Side-chain edits in a minibinder against a TetR family regulator

The site on this target, a TetR family transcriptional regulator from Alphaproteobacteria, posed an awkward chemical problem. Its largely helical surface was rich in alanine, which offers a partner little to grip, and mixed a few larger hydrophobic side chains with charged ones that are costly to take out of water. The binder was an 85-residue miniprotein. All structures and effects described here came from computation, and none was measured by experiment.

Target sequence: MTDRNDKAAAILDSARVLMMDRGYNGFSFRDIAAEVGIKSASIHYHFATKADLAEATARAYREAFNAALDGLKAGSTPELLRAYGSLFVATLQERGGLCLGGILAADASTLPDQVRAEVIAFFDAQRAWIAAVIRDGQASMELRQDVDADALAATFVSSLEGSMMVARATQRPGDLETTLNQLIHLISV

Starting binder sequence: QNINVHDPEFIERLRKHAEKNGYPIDWSVVFTHPFMLAAAVVQAQAELAAAGGSSSSGSDDDEEKLLDAMAKALKKILEAYRRRQ

Computed backbone of the complex, before any changes:
Amino acid sequence: MTDRNDKAAAILDSARVLMMDRGYNGFSFRDIAAEVGIKSASIHYHFATKADLAEATARAYREAFNAALDGLKAGSTPELLRAYGSLFVATLQERGGLCLGGILAADASTLPDQVRAEVIAFFDAQRAWIAAVIRDGQASMELRQDVDADALAATFVSSLEGSMMVARATQRPGDLETTLNQLIHLISV
Amino acid sequence: QNINVHDPEFIERLRKHAEKNGYPIDWSVVFTHPFMLAAAVVQAQAELAAAGGSSSSGSDDDEEKLLDAMAKALKKILEAYRRRQ
């Protein structure tokens, strides 16, 4: 017997995979209903609108990613940056195959405001985390100090998001690890 | 020692290890949220490397240490996730 929380979780999981594959504009409640094996009316019981569902999905993704970041530890700044990049490598191996934040960013001009807000929060949190890691590495003389940490953080996030898209499109998932390694090399002392 | 977090048999051994040793893991969250297992693998491997690196020959003792490190990592990740709710 499925309780209310189990159904909502299944709906969120389906929406995440569909959006990671097709973007915000590429799926409907009918697609979720078919995948989960329920009626569209049952989805409306849990999520009143597509925007509500997408917002909840994006928030869950952001919170899961931030929790994963909180758990990362390493003996050096380059190792910590590699651990961060390994989350992207793992994402490429999962259902959907692209970062939800990146796919939704590509749809930004058509996203409802509540969904766009979650995308903004997702990238702001990542950039802040990376910038702090880079500043620590600069202070410890592990990373080059002639460049701005916030600018490097933005470069790091954008490069991994872009590399993930290209790696999936060309069916060369190893290119993501190559990009990660090159970024770390270019900024390490 | 490649770790396949998509291998159902590996996942079941991890789940059984966590239950046997009393780790309070909400598997419904783990299986419906991205990053959980991947982050746990990354942290478990880092912890094992810091502890002096077990023998690299894959053995049942090595897997048990890995499973235990992963369960500990998942517990911390889930605690962080709940704080963000």

In the starting model, binder helices 3 and 4 made most of the contact. Each round applied an edit to the incumbent, the best design so far.

Round 1. R84N was predicted to lower affinity. In binder helix 4, the arginine had lain against target E63 and N66 and formed a salt bridge with D70. With asparagine, the binder could not be placed reliably, so there were no new contacts to inspect. A short, neutral amide presumably could not replace a long cation on this acidic patch.

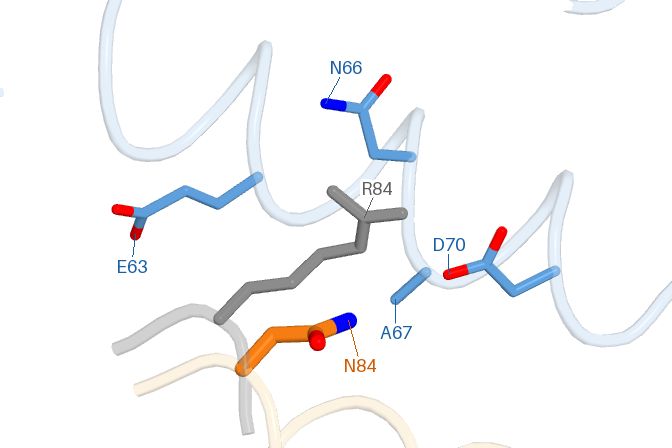
R84N beside target E63, N66, A67 and D70, with the old side chain in gray, the new one in orange and target residues in blue. These views use one predicted model apiece and draw its polar contacts as dashes; the text follows the consensus of the predictions, so the two can differ.

Round 2. Modelled binding for R84E was weaker than for the incumbent. Again the pose was uncertain. Glutamate would bring negative charge toward target E63 and D70, but since the neutral amide had also fared worse, the simplest shared explanation was the loss of the arginine's reach and salt bridge. R84 stayed.

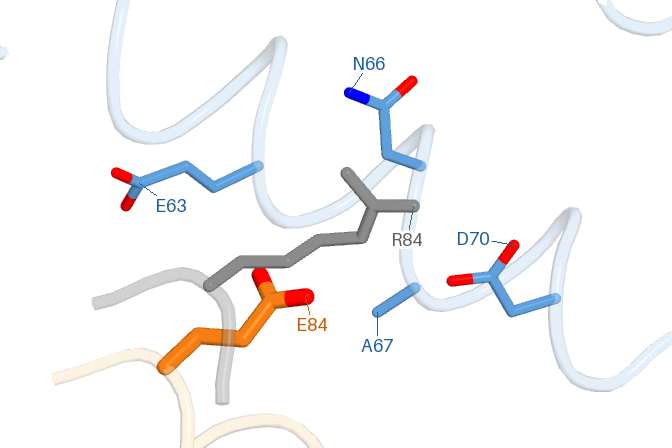
R84E with target E63, N66, A67 and D70.

Round 3. With F35N, predicted affinity was essentially unaltered. The phenylalanine, in helix 3, had rested against target Y61, A64 and F65. Asparagine kept F65 and made a hydrogen bond to target T91, while binder P34 lost touch with target Y61 and A64. The polar contact may have offset the lost packing. The incumbent kept F35.

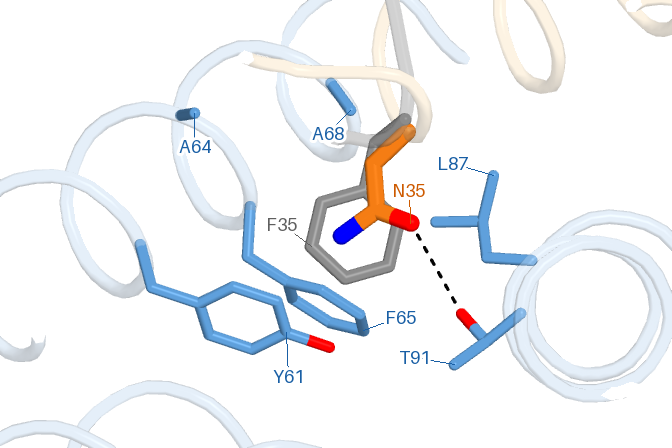
F35N among target Y61, A64, F65, A68, L87 and T91.

Round 4. For Y81V, the computed verdict was a loss. The tyrosine in helix 4 had covered target E63, A64 and A67, and the valine variant gave no dependable pose. A broad ring probably suited the shallow alanine surface better than a short, branched side chain, which is also less comfortable in a helix.

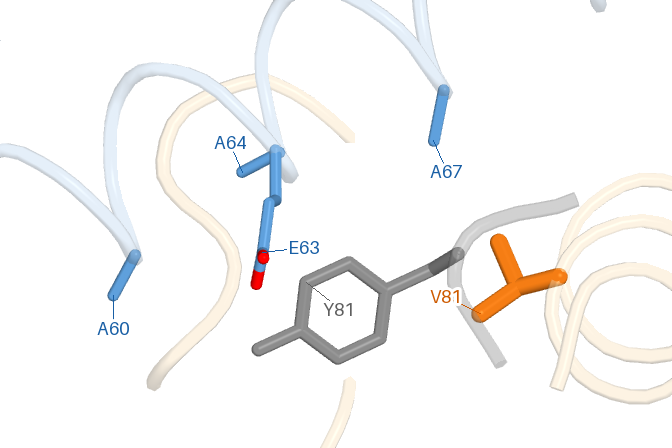
Y81V facing target A60, E63, A64 and A67.

Round 5. A46I was expected to bind far more tightly than the incumbent. The alanine in helix 3 had only grazed target K73, whereas isoleucine reached A74 and E79. Elsewhere, binder T32 met target A9 and binder I77 met target A68. The larger side chain probably filled space that a methyl group had left open; even a glutamate offers methylene groups for such packing. This variant became the incumbent.

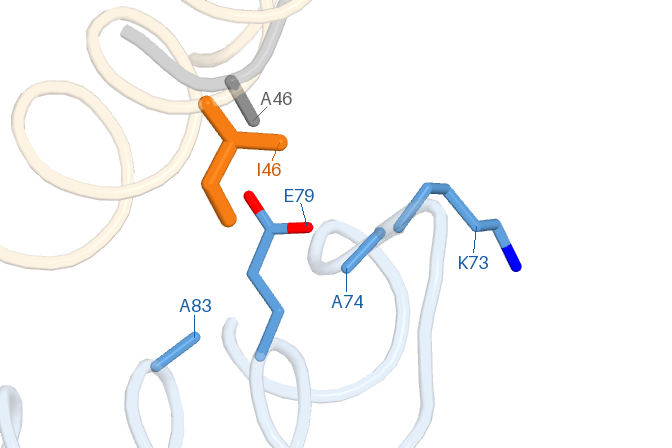
A46I with target K73, A74, E79 and A83.

Round 6. H33Y was predicted to enhance affinity. From the loop before helix 3, histidine had contacted target A64, and tyrosine extended this to R16 and Y61. Binder H6 gained a hydrogen bond to the backbone of target A90 and contact with Q93. The backbone of binder T32 bonded to target R16, although T32 left target A9 and binder P34 left target R16 and Y61. The larger ring plausibly made a better partner for the flat arginine and tyrosine groups. H33Y was carried forward alongside A46I.

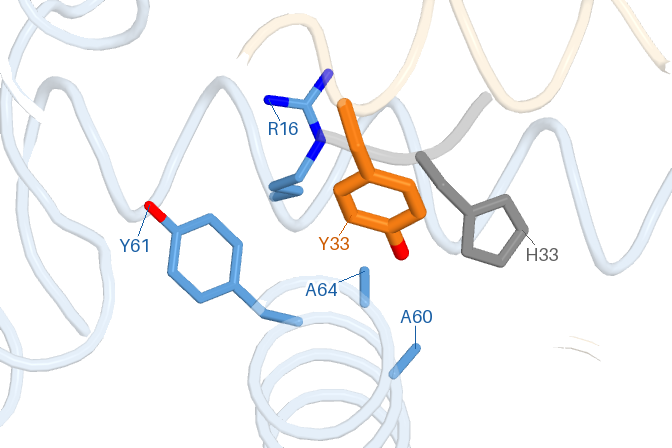
H33Y beside target R16, A60, Y61 and A64.

Round 7. Modelled binding for A39Y fell below that of the incumbent. The alanine in helix 3 had sat against target A68 and L72. Tyrosine kept both and added G71, with a hydrogen bond to its backbone, but binder H6 lost its hold on target A90, Q93 and E94. Bulk at this close approach may have shifted the binder enough to outweigh the local gains.

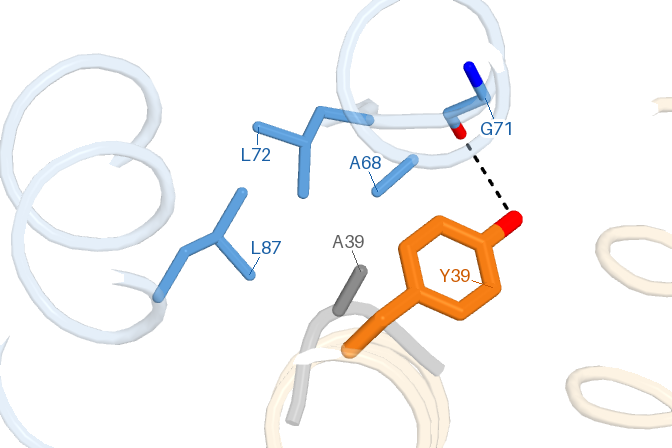
A39Y with target A68, G71, L72 and L87.

Round 8. With A44G, predicted affinity was about the same. Neither residue at this helix 3 position made a lasting contact with the target. Binder V5, A38 and Y81 picked up target A90, L87 and A67, respectively, to no evident benefit, and the alanine was retained.

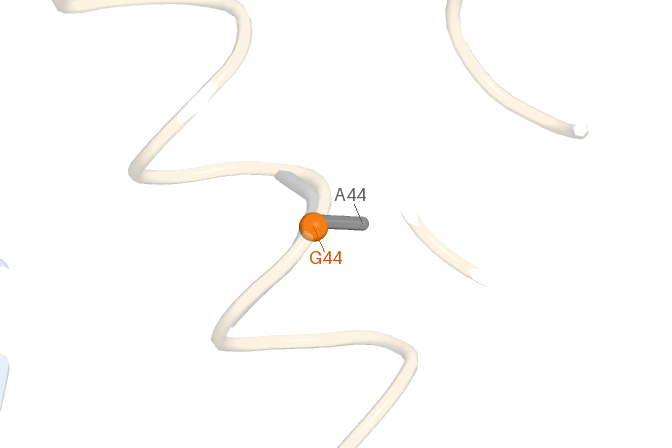
A44G, with no target residue near enough to be drawn.

Round 9. For V5M, the computed verdict was neutral. The loop valine had brushed target A90, and methionine only skimmed A90 and Q93. Helix 4 gained contacts with target A67 and D70, while hydrogen bonds to the backbone of target A90 and A74 disappeared, as did the contact of binder A39 with target L72. The longer side chain apparently found nothing to settle into.

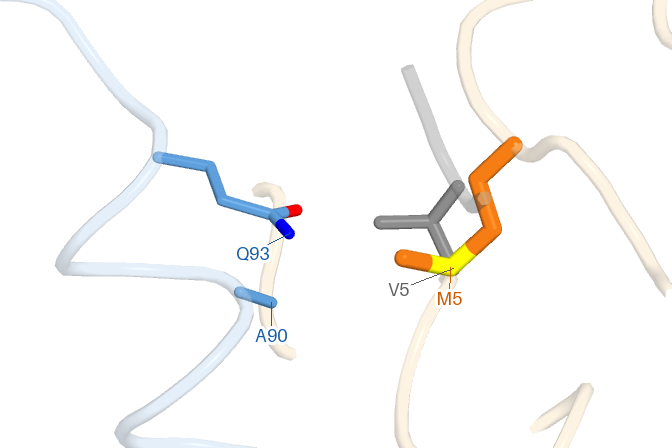
V5M near target A90 and Q93.

Round 10. I77E was expected to bind less tightly than the incumbent. The isoleucine in helix 4 had spanned target A67, A68 and G71. Glutamate retained only A68, though binder Y81 gained target A67. These small residues offered no countercharge, so the edit probably both reduced hydrophobic cover and left a carboxylate poorly solvated.

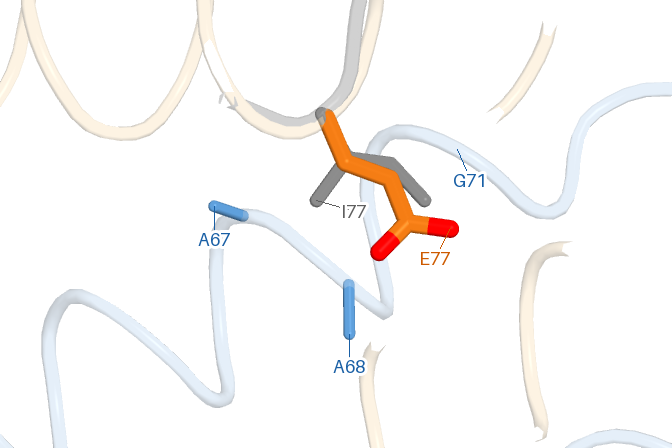
I77E facing target A67, A68 and G71.

Round 11. T32I was predicted to preserve affinity. In helix 2, both residues leaned on target R16 and hydrogen-bonded to it through their own backbone. A main-chain bond does not need the threonine hydroxyl, which likely explained the tolerance. The incumbent was unchanged.

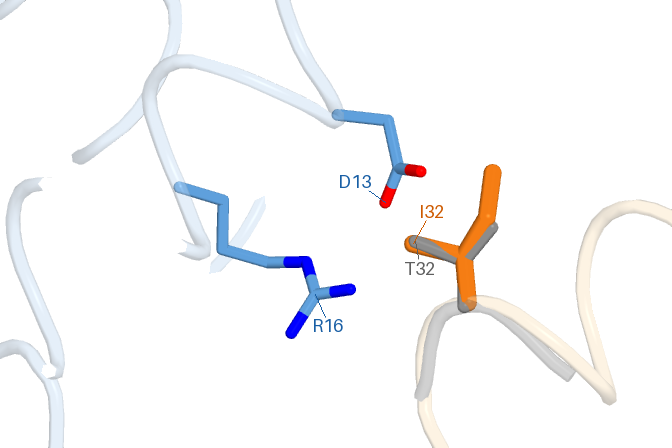
T32I beside target D13 and R16.

Round 12. Modelled binding for Y33F was level with the incumbent. Phenylalanine kept target R16, Y61 and A64 and added A60. Binder H6 and Q43 lost their hydrogen bonds to target A90 and A74, and binder A39 lost target L72, without apparent net cost. This suggested that the advantage over histidine lay mainly in the six-membered ring, with little owed to the hydroxyl. Y33 stayed.

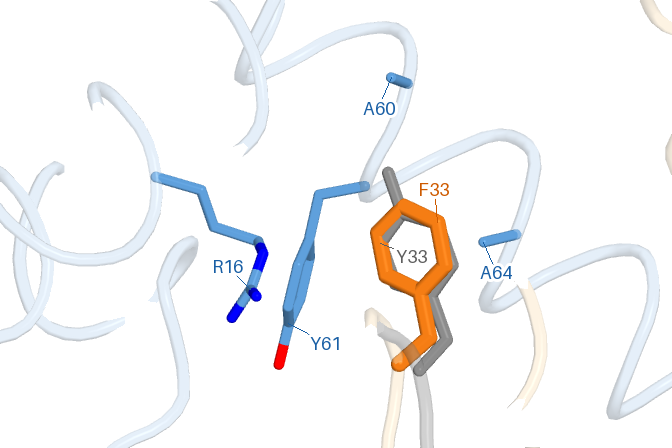
Y33F with target R16, A60, Y61 and A64.

Round 13. With F35P, predicted affinity was compromised. The phenylalanine by now touched target Y61, A64, F65, A68 and L87, and proline kept only Y61 and F65. The contacts lost in round 12 were lost here too, while others formed with target D13, A60 and A67. Asparagine had been tolerated in the starting design, so losing the ring was probably not the whole explanation. Proline supplied no compensating hydrogen bond and, directly after binder P34, may have distorted the start of helix 3.

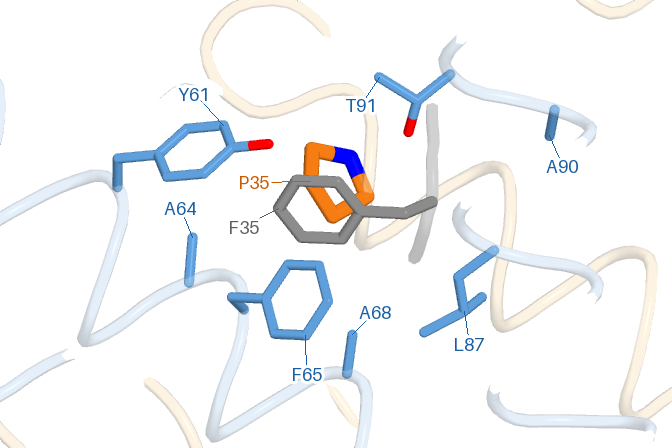
F35P among target Y61, A64, F65, A68, L87, A90 and T91.

Round 14. For H6N, the computed verdict was neutral. The loop histidine had bonded to the backbone of target A90 and lain against Q93 and E94. Asparagine made only glancing contact with the latter pair, and binder I77 lost target G71. The histidine's contacts thus seemed dispensable, so their loss alone was unlikely to explain the A39Y result.

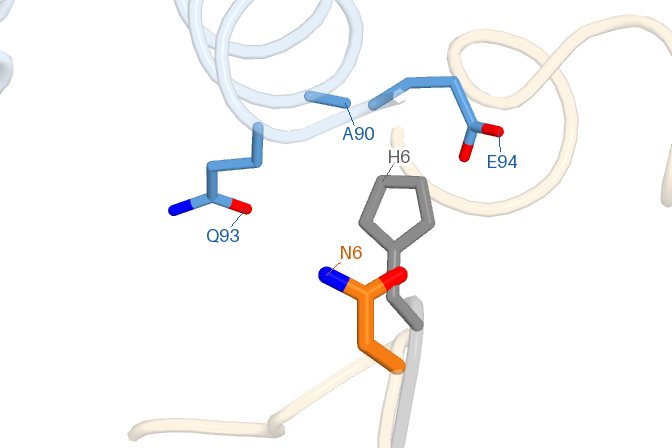
H6N near target A90, Q93 and E94.

Round 15. M36L was expected to bind about as well as the incumbent. In helix 3, leucine kept methionine's contact with target A64 and added A68, which binder I77 gave up. Coverage of that alanine seemed simply to pass from one helix to the other.

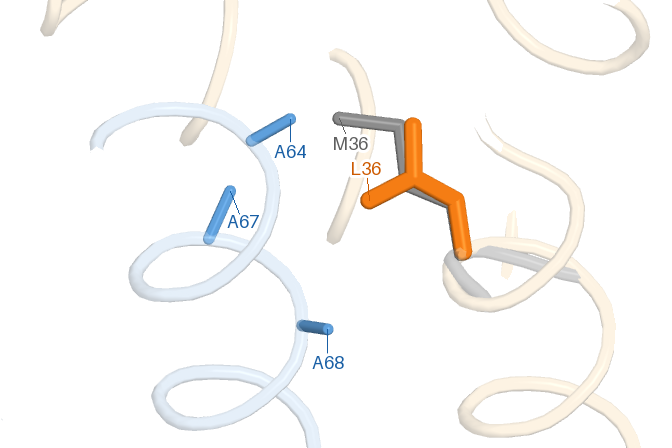
M36L with target A64, A67 and A68.

Round 16. E47L was predicted to leave affinity much as it was. The glutamate in helix 3 had scarcely reached target A74. Leucine settled against it, but binder Q43 lost its hydrogen bond to the backbone of the same residue, and the changes may have cancelled.

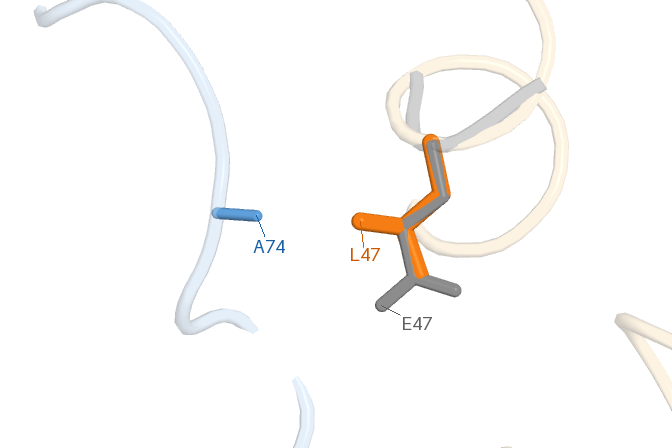
E47L beside target A74.

Round 17. Modelled binding for G53S was on a par with the incumbent. Neither glycine nor serine in this binder loop engaged the target consistently, so the added hydroxyl presumably had little to contribute. The edit was not kept.

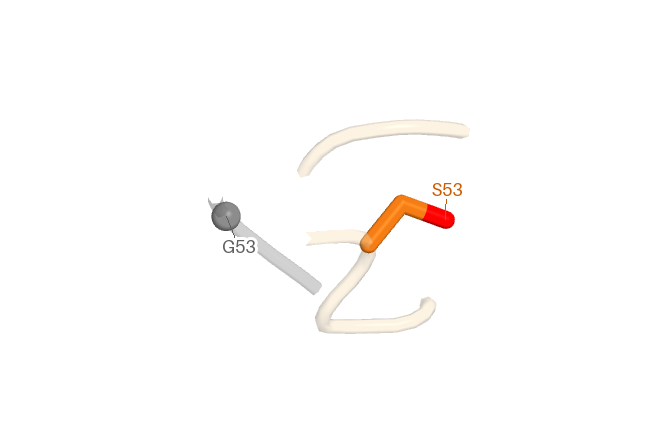
G53S, with the old binder superposed on the new pose and no target residue near enough to be drawn.

The best design overall was H33Y+A46I. It ranked far above the start, and its interface was predicted with confidence.

Final binder sequence: QNINVHDPEFIERLRKHAEKNGYPIDWSVVFTYPFMLAAAVVQAQIELAAAGGSSSSGSDDDEEKLLDAMAKALKKILEAYRRRQ

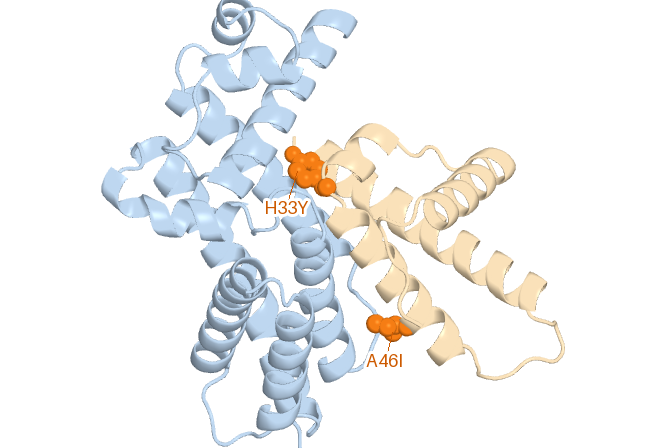
The whole final complex, with the target in pale blue, the binder in pale orange and the side chains changed by H33Y+A46I as orange spheres.

The predictions favored a binder that covered the target's alanine-rich face with nonpolar side chains and met its acidic patch with a positive charge. In binder helix 4, that meant isoleucine at 77 over target A67, A68 and G71, a broad ring at 81, and arginine at 84 paired with target D70. In and just before helix 3, it meant a larger hydrophobe at 46 reaching target E79, tyrosine or phenylalanine at 33 against target R16 and Y61, and a small residue at 39. Phenylalanine at binder position 35 made extensive contact, although a hydrogen-bonding asparagine did about as well in the starting design. Binder V42 and Q43 also sat in the interface, but their preferences went untested, and the substitutions tried at binder positions 5, 6, 32, 36, 44, 47 and 53 made little difference. The changes that the predictions disfavored in the binder were a bulky ring at 39, proline at 35, a carboxylate at 77, a short branched side chain at 81, and a neutral amide or an acid at 84.